Researcher: Covering a surface that mixes oily side chains with acidic ones means burying the first without leaving the second short of hydrogen bonds. That is the problem for a nanobody against this RNase H type-1 domain-containing protein from Facklamia.

The target sequence is: MLTIYMDAAFDPKTGEAGLAYVIIDGQSRQYNKYYCSKLMDNHQAEFVCLRQVLRDLLLVKSSLNQVLAIKTDSKIVADSFDKGYVKSNNYQAYLSEILQLADQFDLIFVTWLPEKKNRQADGLAKQALHRQGLVEVLS

The starting nanobody is: QLQLVESGGGLVQAGGSMRLSCAASGSIADHGIGWHRQAPGKQRELVAAIGIEKIASDDSVKGRFTISRDNTKNTVYLQMNSLKVEDTAVYYCARQVRRGGYKKTYWGQGTQVTVSS

Backbone model:
Amino acid sequence: MLTIYMDAAFDPKTGEAGLAYVIIDGQSRQYNKYYCSKLMDNHQAEFVCLRQVLRDLLLVKSSLNQVLAIKTDSKIVADSFDKGYVKSNNYQAYLSEILQLADQFDLIFVTWLPEKKNRQADGLAKQALHRQGLVEVLS
Amino acid sequence: QLQLVESGGGLVQAGGSMRLSCAASGSIADHGIGWHRQAPGKQRELVAAIGIEKIASDDSVKGRFTISRDNTKNTVYLQMNSLKVEDTAVYYCARQVRRGGYKKTYWGQGTQVTVSS
Repeated sequence: MLTIYMDAAFDPKTGEAGLAYVIIDGQSRQYNKYYCSKLMDNHQAEFVCLRQVLRDLLLVKSSLNQVLAIKTDSKIVADSFDKGYVKSNNYQAYLSEILQLADQFDLIFVTWLPEKKNRQADGLAKQALHRQGLVEVLS
Repeated sequence: QLQLVESGGGLVQAGGSMRLSCAASGSIADHGIGWHRQAPGKQRELVAAIGIEKIASDDSVKGRFTISRDNTKNTVYLQMNSLKVEDTAVYYCARQVRRGGYKKTYWGQGTQVTVSS
């Protein structure tokens, strides 16, 4: 089982976002930080973060047969993934791509947790927004 | 519509055992199934899951909980041994089904497990 904590930090003045996730595989911990821009809101940033988690895991052949437990403090992301549907047109394209990527994996659960239990991913997302440390720029 | 019915919950003493069942109205042979739990005031957490080829469990229940599948009965079981007070929660069965070219997750209504000291 891979446990993944994800979060995004969004600046509404600039449209910039920091994206981060932490992968836990037994005693092993890995994380990645990403920066992107021209987003409309914090919900888009959270959808883009989940998309990036899945894109990265698809590059790791051993992850395809793993059970993925993805944790997010975004209720809209968790609910939309469960239902396979989101009402807002602003998020439908992101969700559609996320669902197509998710189909490549054996089993994925995306569940909500409170922000106070997502502190590492939150801190990494804020670092990514400010391009602190090793941060990949998404185009 | 797909229906999931959890059963087997109740009151048990610490150190005791209990088996939960998750019965589906249709075939589960090609589907992933997970048991989640939600303790009072906490978020829902994945406890154990069974995919097509793999079984996984959370570290907090490894060696105590065993997930299994009976495809002829369309039922998934969670055998819980050496129960602790902290295992007290509502236990939910979740089925992940590919429908319309993508995965959807269907949740049961939950079954209460209460572990007394």

Modeller: All structures and binding effects here are predictions, so experiments could show otherwise. Numbering runs sequentially along each chain, not by an antibody scheme, and every swap is in the nanobody.

Researcher: Does Lys54Ser, in CDR2, compromise binding relative to the start?

Modeller: No, it is a large predicted improvement. Lysine rests against target Asn65, whereas serine meets target Gln66 and hydrogen-bonds to target Asp106 through both backbone and side chain. A short hydroxyl seems well placed to satisfy that carboxylate. This variant becomes the baseline, the best design so far.

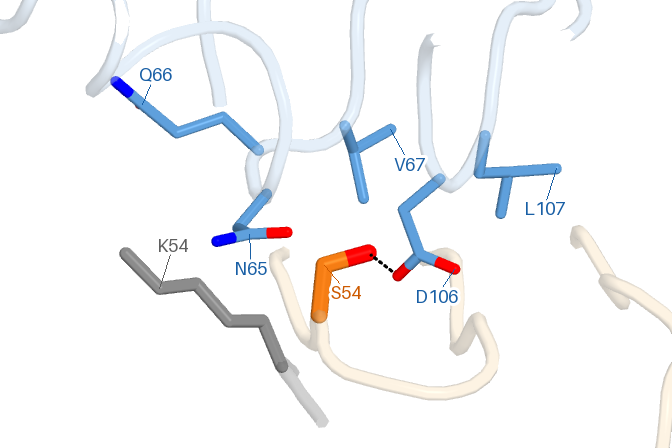
Lys54Ser near target Asn65, Gln66 and Asp106, with the old side chain gray, the new one orange and target residues blue. Throughout, dashed lines are the polar contacts of just the one model drawn; only those that persist from model to model count as bonds in the text.

Researcher: Should I expect Gly34Ile in CDR1 with Gln96Trp in CDR3 to leave binding intact, or change it?

Modeller: Expect a large change for the worse. In the baseline, Gly34 grazes target Phe109, while Gln96 lies against target Leu107 and Phe109 and hydrogen-bonds to the backbone of target Ile108. The variant has no reliable pose. Crowding is plausible, but neither swap can be blamed alone.

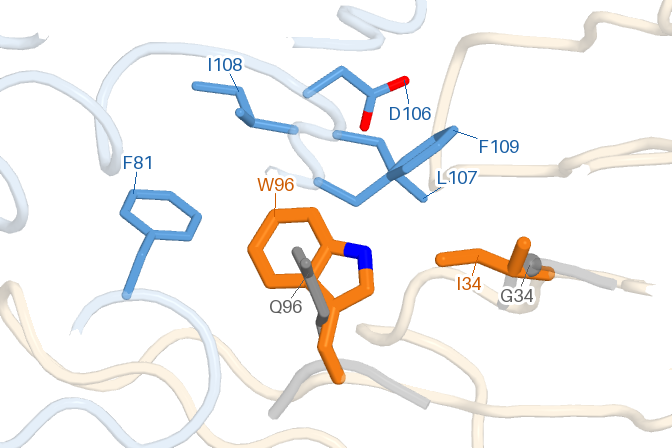
Gly34Ile and Gln96Trp near target Leu107, Ile108 and Phe109.

Researcher: Is Asp58Tyr, in CDR2, worth synthesizing for tighter binding?

Modeller: No, it is predicted to bind far worse. Either residue only brushes target Met1. Framework Gln43 loses its hydrogen bond to target Lys117, but the local contacts don't explain so large a drop.

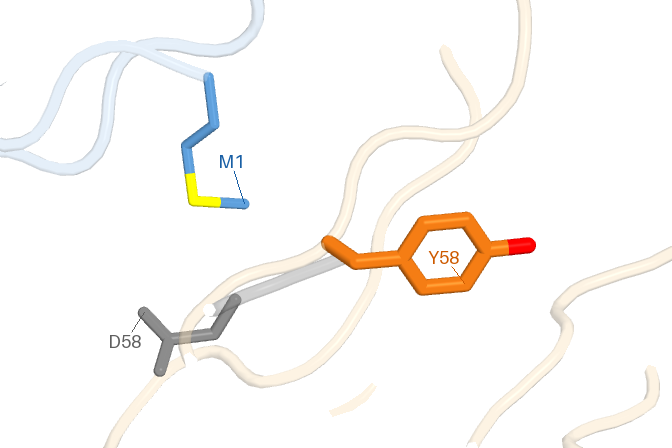
Asp58Tyr near target Met1, with the old binder laid onto the new pose.

Researcher: Pick the word for binding with Gly101Thr and Tyr102His in CDR3: stronger or weaker?

Modeller: Neither; it is computed to be about equal. Position 101 stays at the fringe, near target Leu99, and the ring at 102 trades target Gly84 for Leu99. One contact may simply replace another, and the baseline stands.

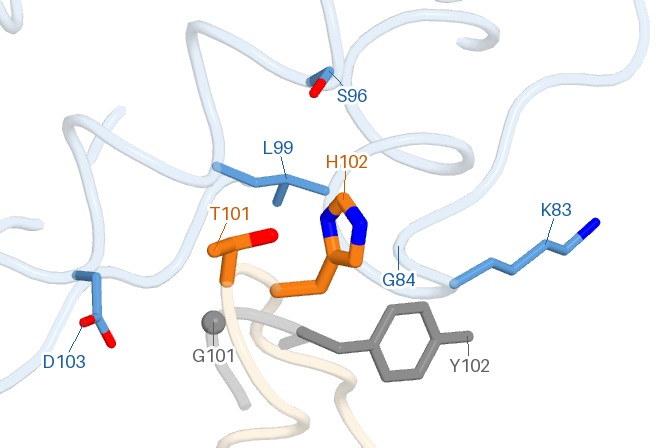
Gly101Thr and Tyr102His near target Gly84, Leu99 and Asp103.

Researcher: Is Glu53Asp, in CDR2, likely to strengthen binding?

Modeller: No, the prediction is neutral. Aspartate puts a negative charge close to target Asp106, yet the backbone hydrogen bond to that residue survives, which may matter more. The swap isn't kept.

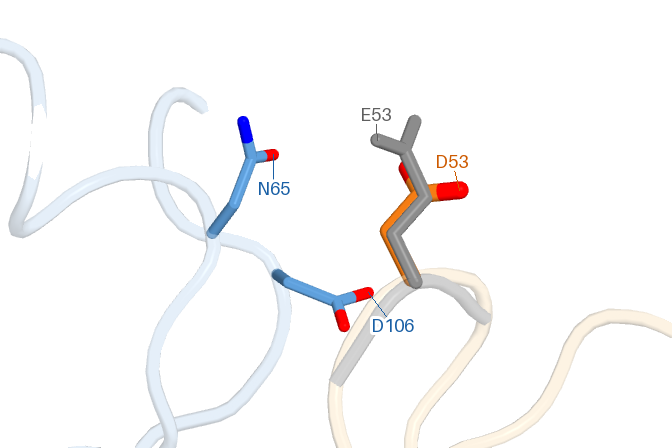
Glu53Asp beside target Asn65 and Asp106.

Researcher: Does Ala56Gly, also in CDR2, compromise binding?

Modeller: No, predicted binding improves. Alanine's methyl group sits against target Met1 and Val67, which glycine hardly reaches. Removing it may let the loop settle more comfortably. Gly56 joins Ser54 in the baseline.

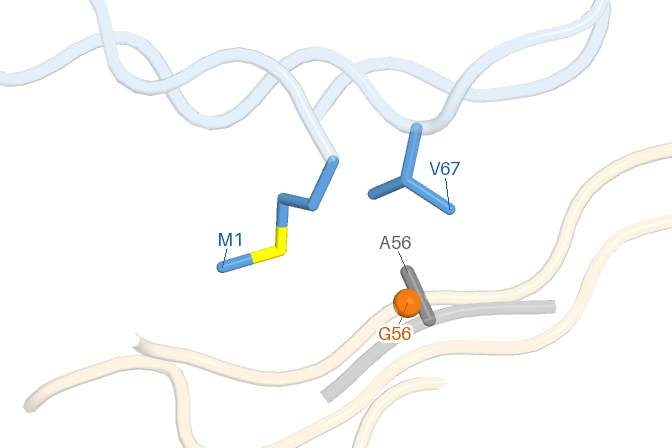
Ala56Gly beside target Met1 and Val67.

Researcher: Should I expect Gly101Tyr, in CDR3, to preserve binding or alter it?

Modeller: Expect it to stay about the same. Glycine skims target Leu99, Gln100 and Asp103, while tyrosine finds no steady partner, so its ring presumably buries little. Nanobody Thr105 loses a hydrogen bond to the backbone of target Asp82. The baseline keeps glycine.

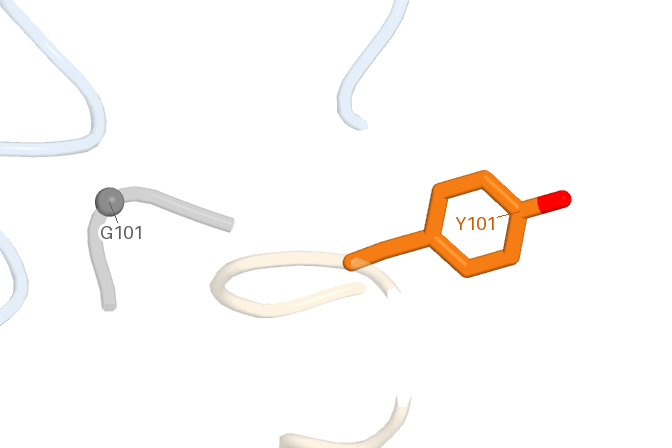
Gly101Tyr, with the old binder laid onto the new pose and no target residue near enough to draw.

Researcher: Is Ile33Phe in CDR1 with Lys103His in CDR3 worth making for tighter binding?

Modeller: Yes, the predictions favor it. Position 33 only grazes target Leu107 and Phe109 either way. His103 keeps lysine's contacts with target Phe81 and Leu99 and its backbone pairing with target Gly84, then adds packing against Gly84 and a hydrogen bond to Phe81's backbone. Nanobody Arg98 gains a bond to the backbone of target Ala102, though Gln96 and Thr105 in the same loop each lose a contact. A compact polar ring may suit this spot, but the trial doesn't separate the swaps. Both enter the baseline.

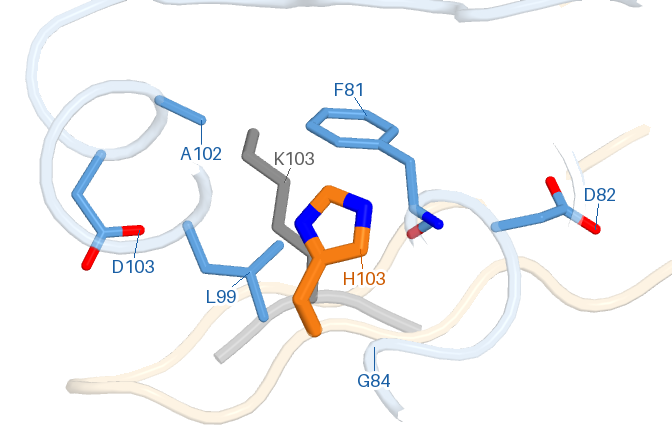
Lys103His among target Phe81, Gly84 and Leu99.

Researcher: Stronger or weaker with Ala49Val in CDR2 and Lys104Gln in CDR3?

Modeller: Much weaker, as modelled. Valine, like alanine, lies against target Val67 and Phe109, and position 104 remains marginal beside target Asp82 and Lys83. Nanobody Gln43 loses contact with target Leu113. Valine's branch may overfill a snug space, though its effect isn't isolated.

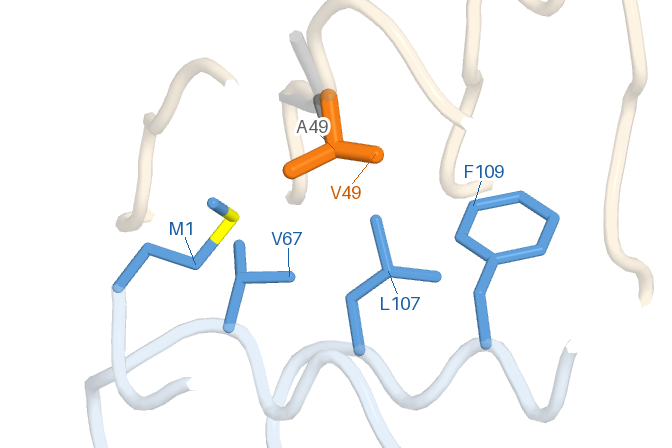
Ala49Val near target Val67 and Phe109.

Researcher: Is Glu53Gly with Lys104Glu likely to strengthen binding?

Modeller: No, it is predicted to be neutral. Gly53 keeps the backbone bond to target Asp106, which needs no side chain. Glu104, like lysine, scarcely meets target Asp82 and Lys83, perhaps why reversing the charge is tolerated. Nanobody Thr105 regains its bond to target Asp82's backbone, but the baseline stays.

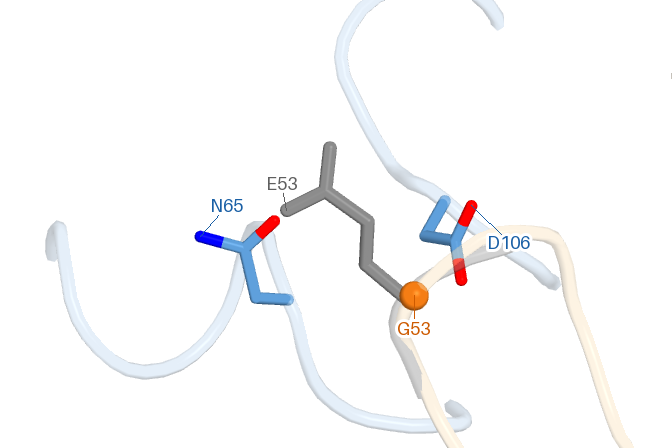
Glu53Gly beside target Asn65 and Asp106.

Researcher: Does Gly51Ala, in CDR2, compromise binding relative to the baseline?

Modeller: Yes, predicted binding falls. Alanine presses on target Asp106 and Leu107, which glycine only skims, and nanobody Ile52 loses its backbone hydrogen bond to that aspartate. The added methyl probably displaces the loop.

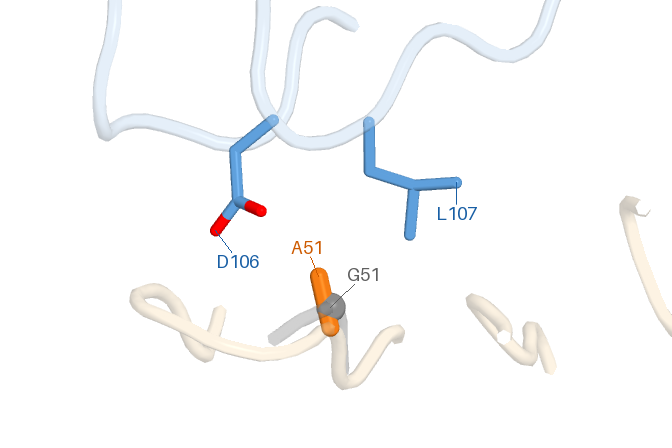
Gly51Ala beside target Asp106 and Leu107.

Researcher: Should I expect Gly56Val to leave binding intact, or change it?

Modeller: Expect a change for the worse. Valine restores packing against target Met1 and Val67, but contacts shift elsewhere. Despite some gains, nanobody Gln43 loses its hydrogen bond to target Lys117, and nanobody Ala49 comes away from target Phe109. With glycine ahead of both alanine and valine, bulk here seems to disturb the wider fit.

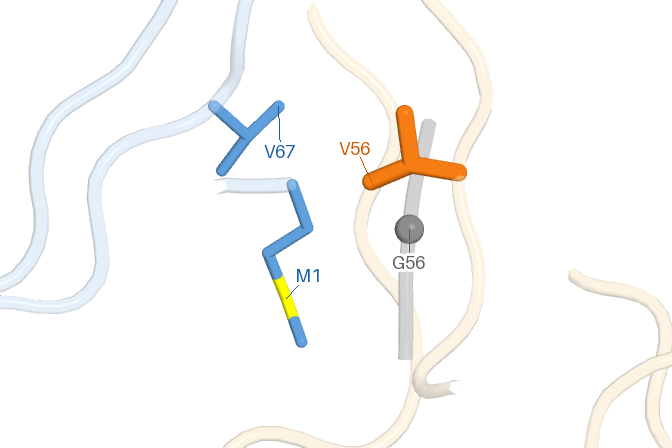
Gly56Val beside target Met1 and Val67.

Researcher: Is Gly34Leu with Gly51Thr worth synthesizing for tighter binding?

Modeller: No, it is expected to bind far worse. Gly34 lightly touches target Phe109, as Gly51 does target Asp106 and Leu107. The variant can't be placed with confidence, so its contacts are unknown. Lack of room would fit the earlier trials at these positions, although Gly34 is never changed alone.

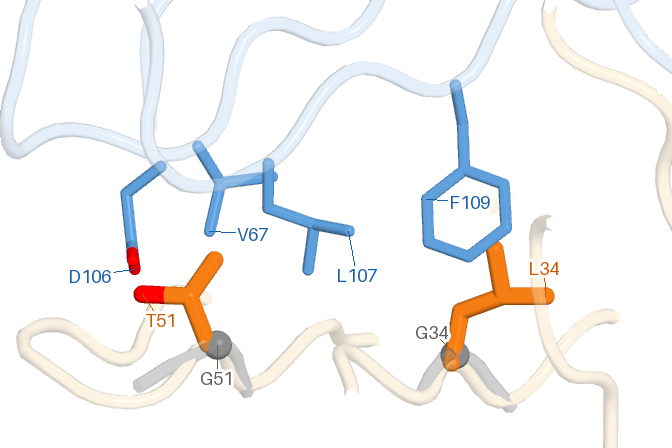
Gly34Leu and Gly51Thr near target Asp106, Leu107 and Phe109, with the variant laid onto the earlier design's pose.

Researcher: Which word fits Ser57Tyr, in CDR2: stronger or weaker?

Modeller: Neither; modelled binding is about equal. Both residues make only glancing contact with target Met1, so the ring apparently has little to grip. Serine stays.

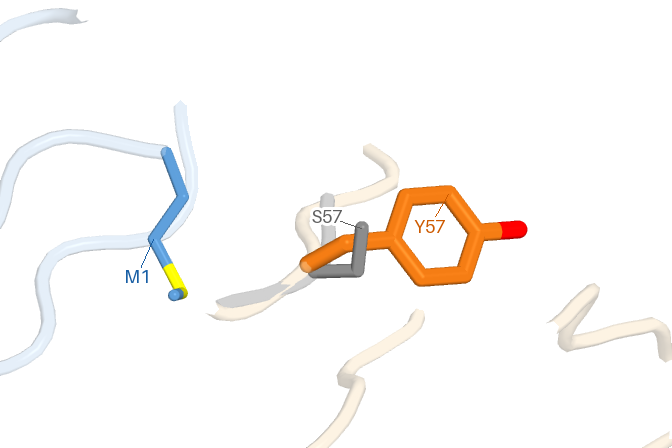
Ser57Tyr near target Met1.

Researcher: Is Glu53Lys likely to strengthen binding?

Modeller: No, it is predicted to make little difference. Lysine adds packing against target Asn65 and Asp106 and keeps the backbone bond to the latter. Even an opposite charge beside that aspartate brings no clear gain, suggesting that position 53 works through its backbone. Glutamate stays.

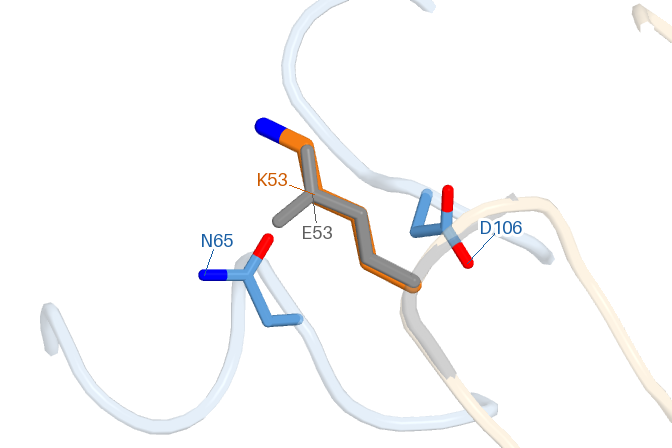
Glu53Lys beside target Asn65 and Asp106.

Researcher: Which design is best overall?

Modeller: The one carrying Ile33Phe, Lys54Ser, Ala56Gly and Lys103His. It is predicted to bind far better than the start, with a confidently modelled interface.

Its sequence is: QLQLVESGGGLVQAGGSMRLSCAASGSIADHGFGWHRQAPGKQRELVAAIGIESIGSDDSVKGRFTISRDNTKNTVYLQMNSLKVEDTAVYYCARQVRRGGYHKTYWGQGTQVTVSS

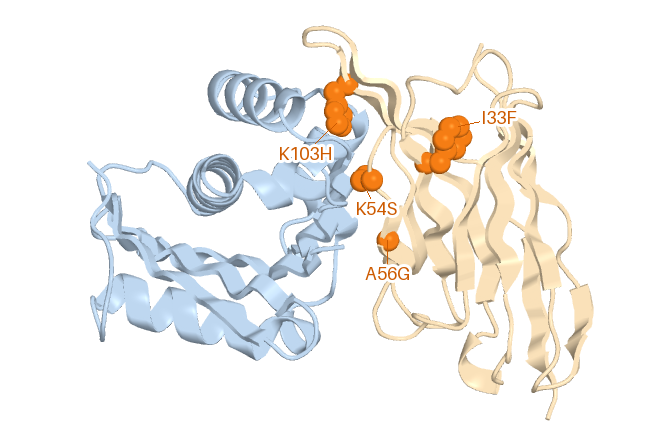
The whole final complex, with the target pale blue, the nanobody pale orange and side chains that differ from the start as orange spheres.

Researcher: What does this target want from a binder?

Modeller: The predictions favor surrounding target Asp106 with hydrogen bonds, from the nanobody backbone at 52 to 54 and a small hydroxyl side chain at 54. Target Phe109 is covered by nanobody His36, Leu46, Ala49 and Ala94, a mostly nonpolar group.

Polar side chains carry much of the remainder. Nanobody Gln96, Arg98 and His103 bond to the target's backbone, with His103 favored in company with Phe33. Nanobody Thr105 and Trp107 engage target Asp82, and framework Gln43 reaches target Lys117.

On the nanobody, the predictions also favor glycine at 51 and 56, and aspartate over tyrosine at 58. Paired swaps caution against more bulk at 34, 49 and 96, while the changes tried at 53, 57, 101, 102 and 104 offer no gain. Above all, they argue against adding packing at the expense of existing hydrogen bonds.